Engineer: The target is bS6, a protein of the small ribosomal subunit.

Target sequence: MRHYEIVFMVHPDQSEQVPSMIERYTGIVESNGGKVHRLEDWGRRQLAYPINKLIKAHYVLMNVECGKDELDELESLFRFNDAVIRNMVLGRDEAVTEPSPLARSQEKDEEEGGRTAEA

Starting minibinder: NKIAEAAIRAFEKSPSAEVYLEVAEKYSKKQNRAILRELKRRSKESPRLARIRRDFAKAFAMIFGESEEELNQ

Folding the sequences together gives this model.
Amino acid sequence: MRHYEIVFMVHPDQSEQVPSMIERYTGIVESNGGKVHRLEDWGRRQLAYPINKLIKAHYVLMNVECGKDELDELESLFRFNDAVIRNMVLGRDEAVTEPSPLARSQEKDEEEGGRTAEA
Amino acid sequence: NKIAEAAIRAFEKSPSAEVYLEVAEKYSKKQNRAILRELKRRSKESPRLARIRRDFAKAFAMIFGESEEELNQ
Repeated sequence: MRHYEIVFMVHPDQSEQVPSMIERYTGIVESNGGKVHRLEDWGRRQLAYPINKLIKAHYVLMNVECGKDELDELESLFRFNDAVIRNMVLGRDEAVTEPSPLARSQEKDEEEGGRTAEA
Repeated sequence: NKIAEAAIRAFEKSPSAEVYLEVAEKYSKKQNRAILRELKRRSKESPRLARIRRDFAKAFAMIFGESEEELNQ
């Protein structure tokens, strides 16, 4: 078992599929004793550099603990799912459970008055 | 070089996907290649910076659509 930090980009027209993608990917991670330690849905974000004329993408961050077989399956799904336009996978030395700076900024906005902000 | 120094300092403080993506998105492709070049130079004496270079190259590839092998030339 090793720790990984994954970011994947979803085509903005396919944002409605993100919850089901997360569910599927979480199932794969957990299928052989793994665990998702952090999951953040960053929503649609403007791209600094257009991808195939797209100016936005839906970003998702996952920190997982899983075996190599589970990681290989995830990477295969990213590669062959047309809705996932880019991804990256980083190795980590330990579980990451603390919210990212971006998630902390969103959480602060919700506390101060953004009670209806999309989660 | 000031950009490369600032980026590397940020990476060392928080070697994370968010920081790598923030830097890749903040600077031009040319500037990001200069950051990778400086990381390669420093990584000869630092296993930590070698790991950071490999990870930042993935963020660069994600944002700009280039392969990691091309970035390591």

Where is the site?

Analyst: Binder helices 2 and 4 cover the target's strands around V7, M88 and L90, reaching nearby loops and a helix. All structures and outcomes here are computed, and none is measured. Edited residues are the binder's, and the partners they touch are the target's.

Engineer: Step one makes A17Q, E25K, D55E and I63L. A17 touches E5, E25 hydrogen-bonds to Y59, D55 meets L90, and I63 grazes M9. Does this variant enhance binding?

Analyst: No, predicted binding falls sharply. No reliable pose emerges, so contacts cannot explain why.

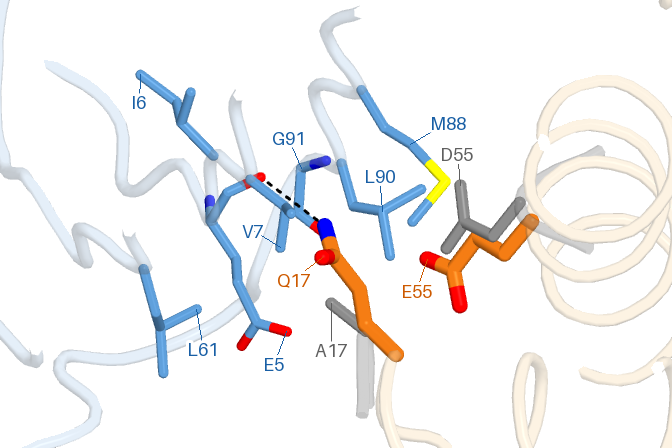
A17Q and D55E near target E5 and L90, with old side chains gray, new ones orange and target residues blue. In every panel, a dashed line is a polar contact in that particular model; a bond that most other predictions lack is treated as absent in the text.

Engineer: S16 brushes L90 and R92, A17's backbone bonds to E5, and F64 rests against Y49. Would S16L, A17K and F64W tighten or loosen the grip?

Analyst: Loosen it greatly, the model says. The placement is uncertain, though three larger side chains may crowd the interface.

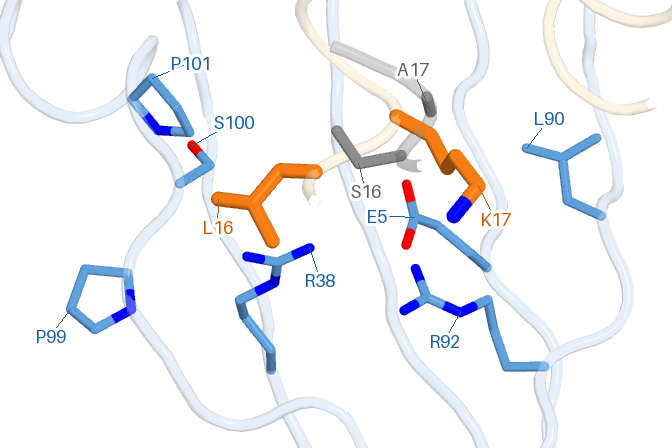
A17K and S16L near target E5, L90 and R92.

Engineer: Say what E18K, E25Y and K58T do to the interaction. E18 hydrogen-bonds to S100 and L102, E25 to Y59, and K58 to V89's backbone.

Analyst: They loosen the predicted interaction severely. K18 forms a salt bridge with E40, Y25 bonds to Q46 and Y59, and T58 touches M88. These apparently cannot replace the lost bonds, such as the long lysine's to V89.

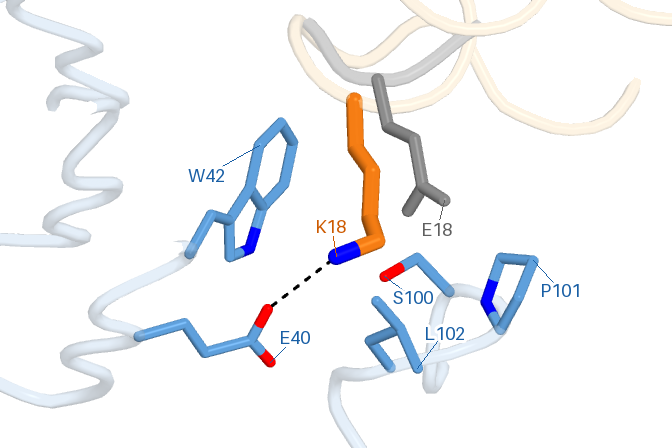
E18K near target E40, W42 and S100.

Engineer: M62 nestles among V7, F8, M9 and R86 through M88, while E25 touches A48 and I63 skims Y49. Is binding gained or reduced with E25D, M62Q and I63N?

Analyst: Much reduced, by prediction. D25 pairs with R45 and N63 stays peripheral, but Q62 keeps only R86 and N87. A polar amide probably suits that greasy patch poorly.

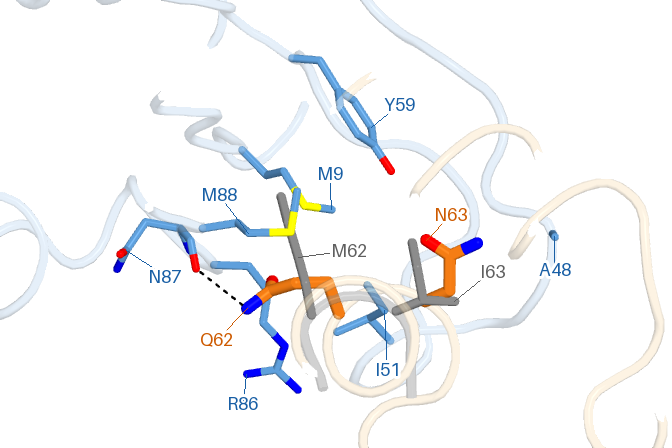
M62Q and I63N near target M9, R86 and N87.

Engineer: Say we engineer in E18R, R51K, M62F and F64Y. E18 touches W42 and S100 through L102, R51 pairs with D93, M62 fills the greasy patch, and F64 meets Y49. Gain, loss, or no real change?

Analyst: No real change is expected, so the parent sequence, our running best, stays. R18 keeps only W42, K51 trades D93 for G91's backbone, F62 adds Y59, and Y64 retains Y49. Gains and losses may cancel.

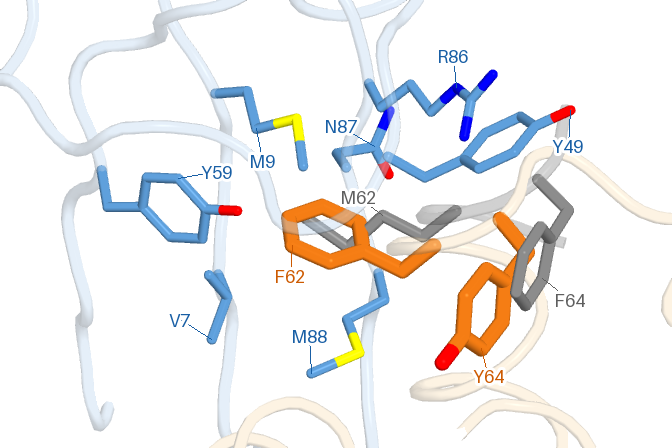
M62F and F64Y near target V7, Y49 and Y59.

Engineer: L21 lies against V7 and M88, A59 against M88 and E18 against W42, while R51 pairs with D93. Does the E18R, L21Y, R51Q and A59E variant enhance binding?

Analyst: No, computed binding drops steeply, with no trustworthy pose. A bulky ring and a new charge beside hydrophobic target M88 are plausible causes.

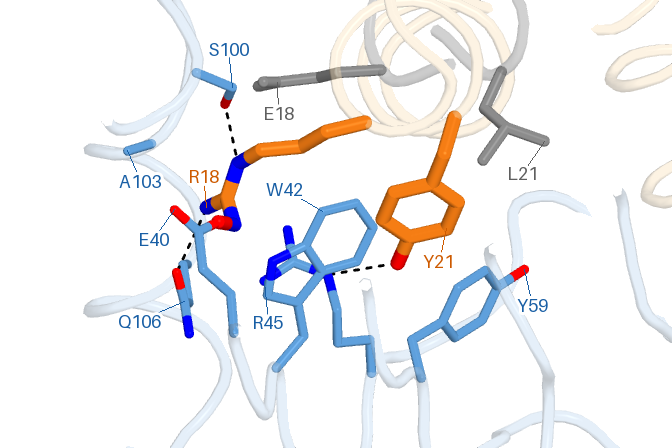
E18R and L21Y near target W42, R45 and Y59.

Engineer: A59 and M62 both touch M88. Would A59S with M62W tighten or loosen the grip?

Analyst: Loosen it considerably, in the model. S59 hardly reaches M88, W62 loses F8, and binder K58 leaves L90. Tryptophan may be oversized, or serine too polar.

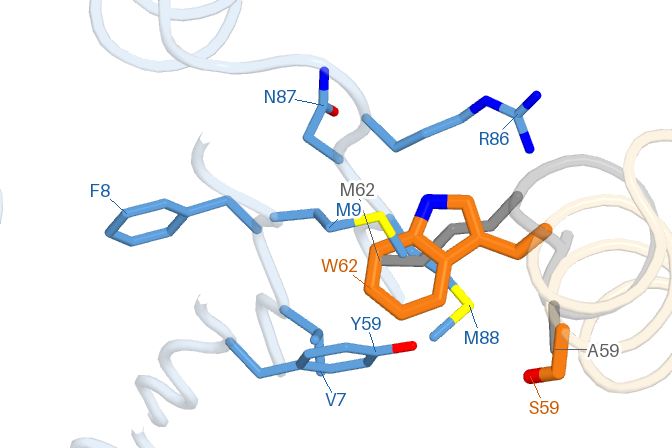
M62W and A59S near target F8, M9 and M88.

Engineer: Say what M62F and N72M do. M62 occupies the patch around V7, while N72, in helix 5, has no lasting partner.

Analyst: They tighten the predicted interaction, and both enter the parent sequence. F62 keeps methionine's contacts and adds Y59, and binder I63 gains a backbone hydrogen bond to R86. M72 stays unengaged, so the ring's fuller fit is the likelier cause, though it is not isolated.

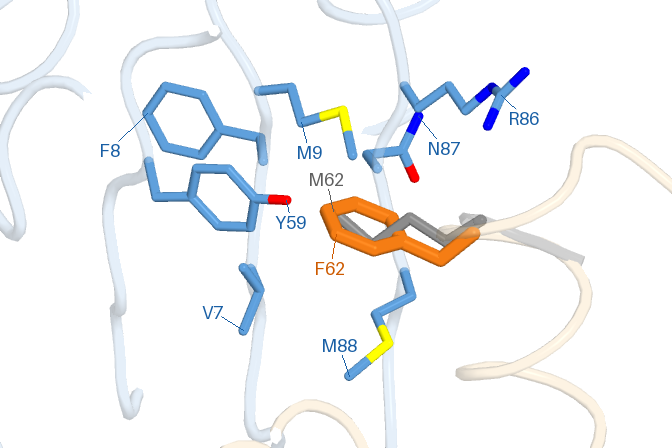
M62F among target V7, F8, M9 and Y59.

Engineer: E18 now touches W42, S100 and P101, while K30 and Q31, in helix 3, lack steady partners. Is binding gained or reduced with E18A, K30R and Q31E?

Analyst: Gained, by prediction, and all three carry forward. A18 fits against W42, P101 and L102, and binder E22 reaches L102. R30 and E31 remain unengaged. A small nonpolar residue may let the target's helix settle closer.

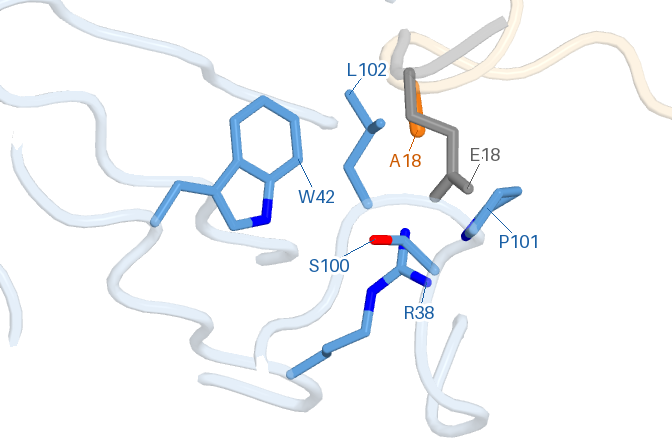
E18A beside target W42, P101 and L102.

Engineer: Say we introduce A18H and F62Y, where A18 adjoins W42 and F62 fills the hydrophobic patch. Gain, loss, or no real change?

Analyst: A large predicted loss, without a dependable pose. Histidine may fit poorly, or burying tyrosine's hydroxyl may be costly.

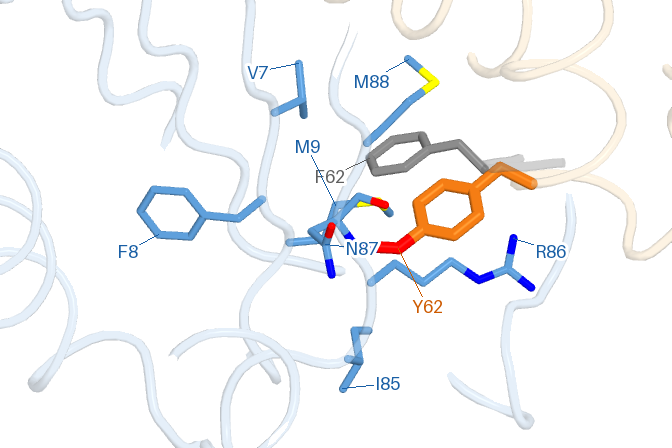
F62Y near target V7, M9 and M88.

Engineer: P15 grazes R92, V19 grazes P101, A18 touches W42, and R51 pairs with D93. Does the P15T, A18M, V19L and R51A variant enhance binding?

Analyst: No, it greatly reduces modelled binding. T15 and M18 keep the old partners, but L19 and A51 have none. Binder L21 also loses W42, and binder E22 loses L102. The missing salt bridge and methionine's bulk could both contribute.

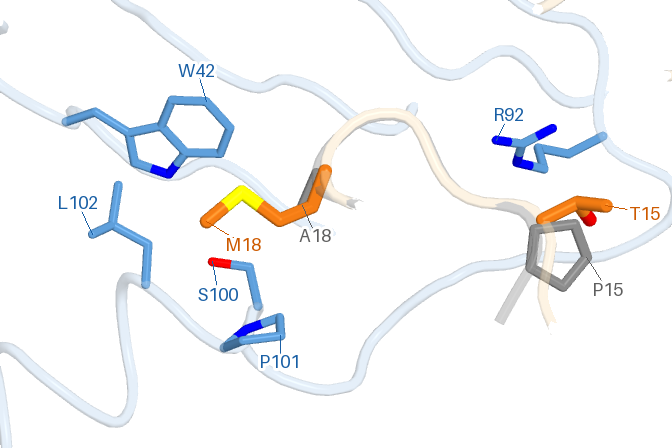
A18M and P15T near target W42, R92 and L102.

Engineer: K29 leans on Y49, and F62 on the hydrophobic patch. Would K29F and F62R tighten or loosen the grip?

Analyst: Loosen it drastically, the prediction says. F29 has no steady partner, R62 merely brushes N87, and binder A18 loses P101 and L102. The patch probably cannot accommodate a charge.

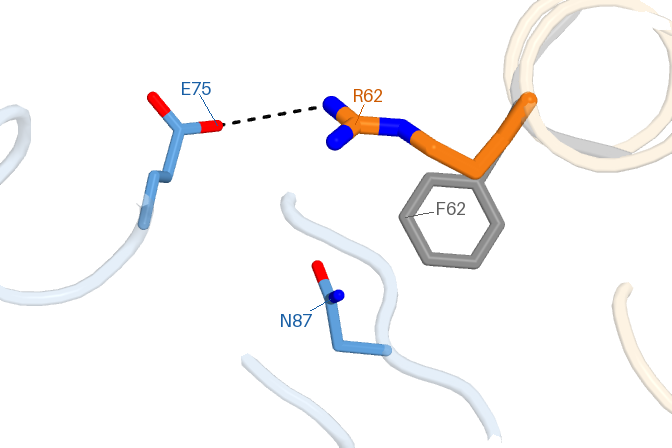
F62R with target E75 and N87, the old binder overlaid on the new pose.

Engineer: Say what E25Q and K58L do. E25 now pairs with R45 and bonds to Y59, and K58 bonds to V89's backbone.

Analyst: They loosen the computed interaction substantially. Q25 only touches A48, and L58 only L90. Glutamine lacks the charge and leucine the side-chain donor, so lost polar bonds likely matter.

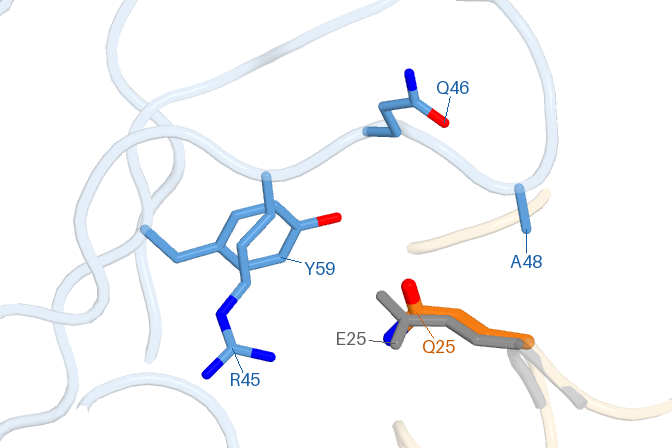
E25Q near target R45, A48 and Y59.

Engineer: A18 touches W42, P101 and L102, K29 meets Y49, and R51 pairs with D93. Is binding gained or reduced with A18R, K29L and R51K?

Analyst: Reduced, in the model. R18 retains only W42, L29 leaves Y49, and K51 swaps D93 for G91's backbone. Lysine may be too short for that salt bridge, and arginine too large beside the target's helix.

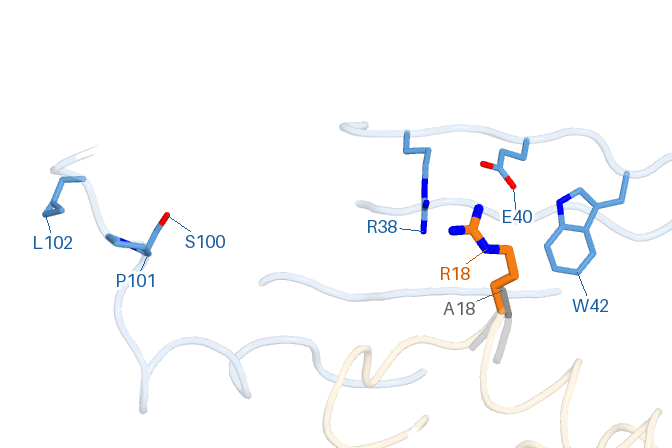
A18R near target W42, P101 and L102.

Engineer: Say we make P15W, A17G, Y20F and G65N. A17 touches E5 and Y20 touches L90, while loop residues P15 and G65 skim R92 and R86, respectively. Gain, loss, or no real change?

Analyst: A heavy loss is predicted. W15's backbone bonds to R92, N65 meets R86, and F20 keeps L90, but G17 holds E5 only through its backbone. Binder A18, A59 and F62 lose P101, M88 and F8, respectively. Flexible glycine might unsettle helix 2 and shift the fit.

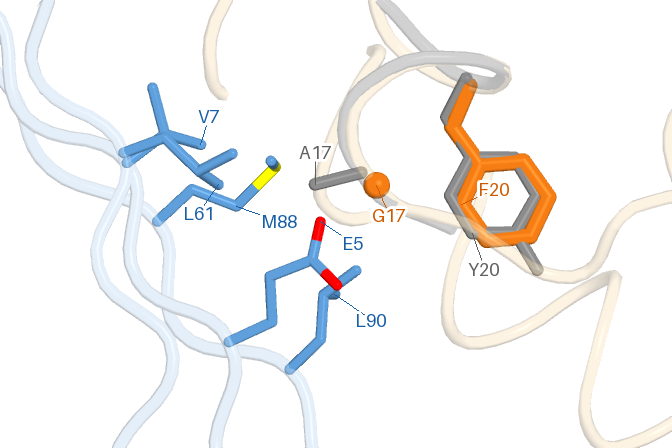
A17G and Y20F near target E5 and L90.

Engineer: A24 and R48 lack steady partners, A61 grazes R86, and F64 rests on Y49. Does the A24L, R48K, A61S and F64Y variant enhance binding?

Analyst: Yes, it enhances predicted binding, and all four join the parent sequence. L24 brushes target A48, which binder E25 leaves. K48 stays unengaged, and S61 and Y64 keep the old partners. These contacts do not explain the gain.

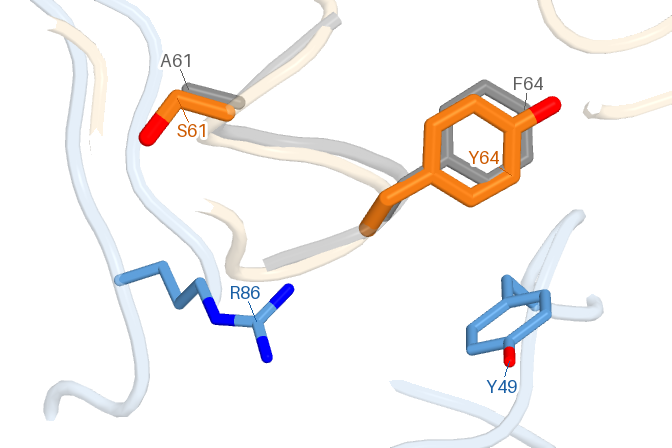
F64Y and A61S beside target Y49 and R86.

Engineer: Which design is best overall?

Analyst: That one, predicted to bind far better than the start. It carries E18A, A24L, K30R, Q31E, R48K, A61S, M62F, F64Y and N72M.

Final sequence: NKIAEAAIRAFEKSPSAAVYLEVLEKYSKRENRAILRELKRRSKESPKLARIRRDFAKAFSFIYGESEEELMQ

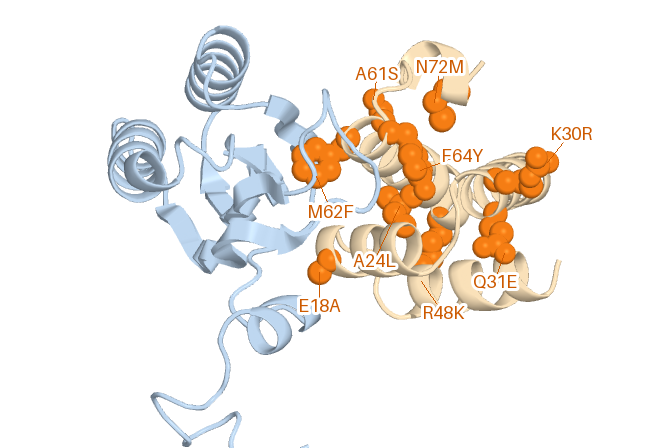
The final complex, with the target pale blue, the binder pale orange and side chains changed from the start as orange spheres.

Engineer: What does this target want from a binder?

Analyst: The predictions favor a hydrophobic center: binder F62 in the patch around target V7, M9 and Y59, with binder L21 and A59 against M88. They favor alanines at 17 and 18, facing E5 and W42, and aromatic rings at 20 and 64, facing L90 and Y49. Around these, they favor binder E25 paired with R45, R51 with D93, and K58 bonded to V89's backbone.

They disfavor designs with polar, charged or oversized residues at 62, bulk at 17 or 18, or those outer bonds removed. Since the edits come in groups, each single-position preference remains an inference.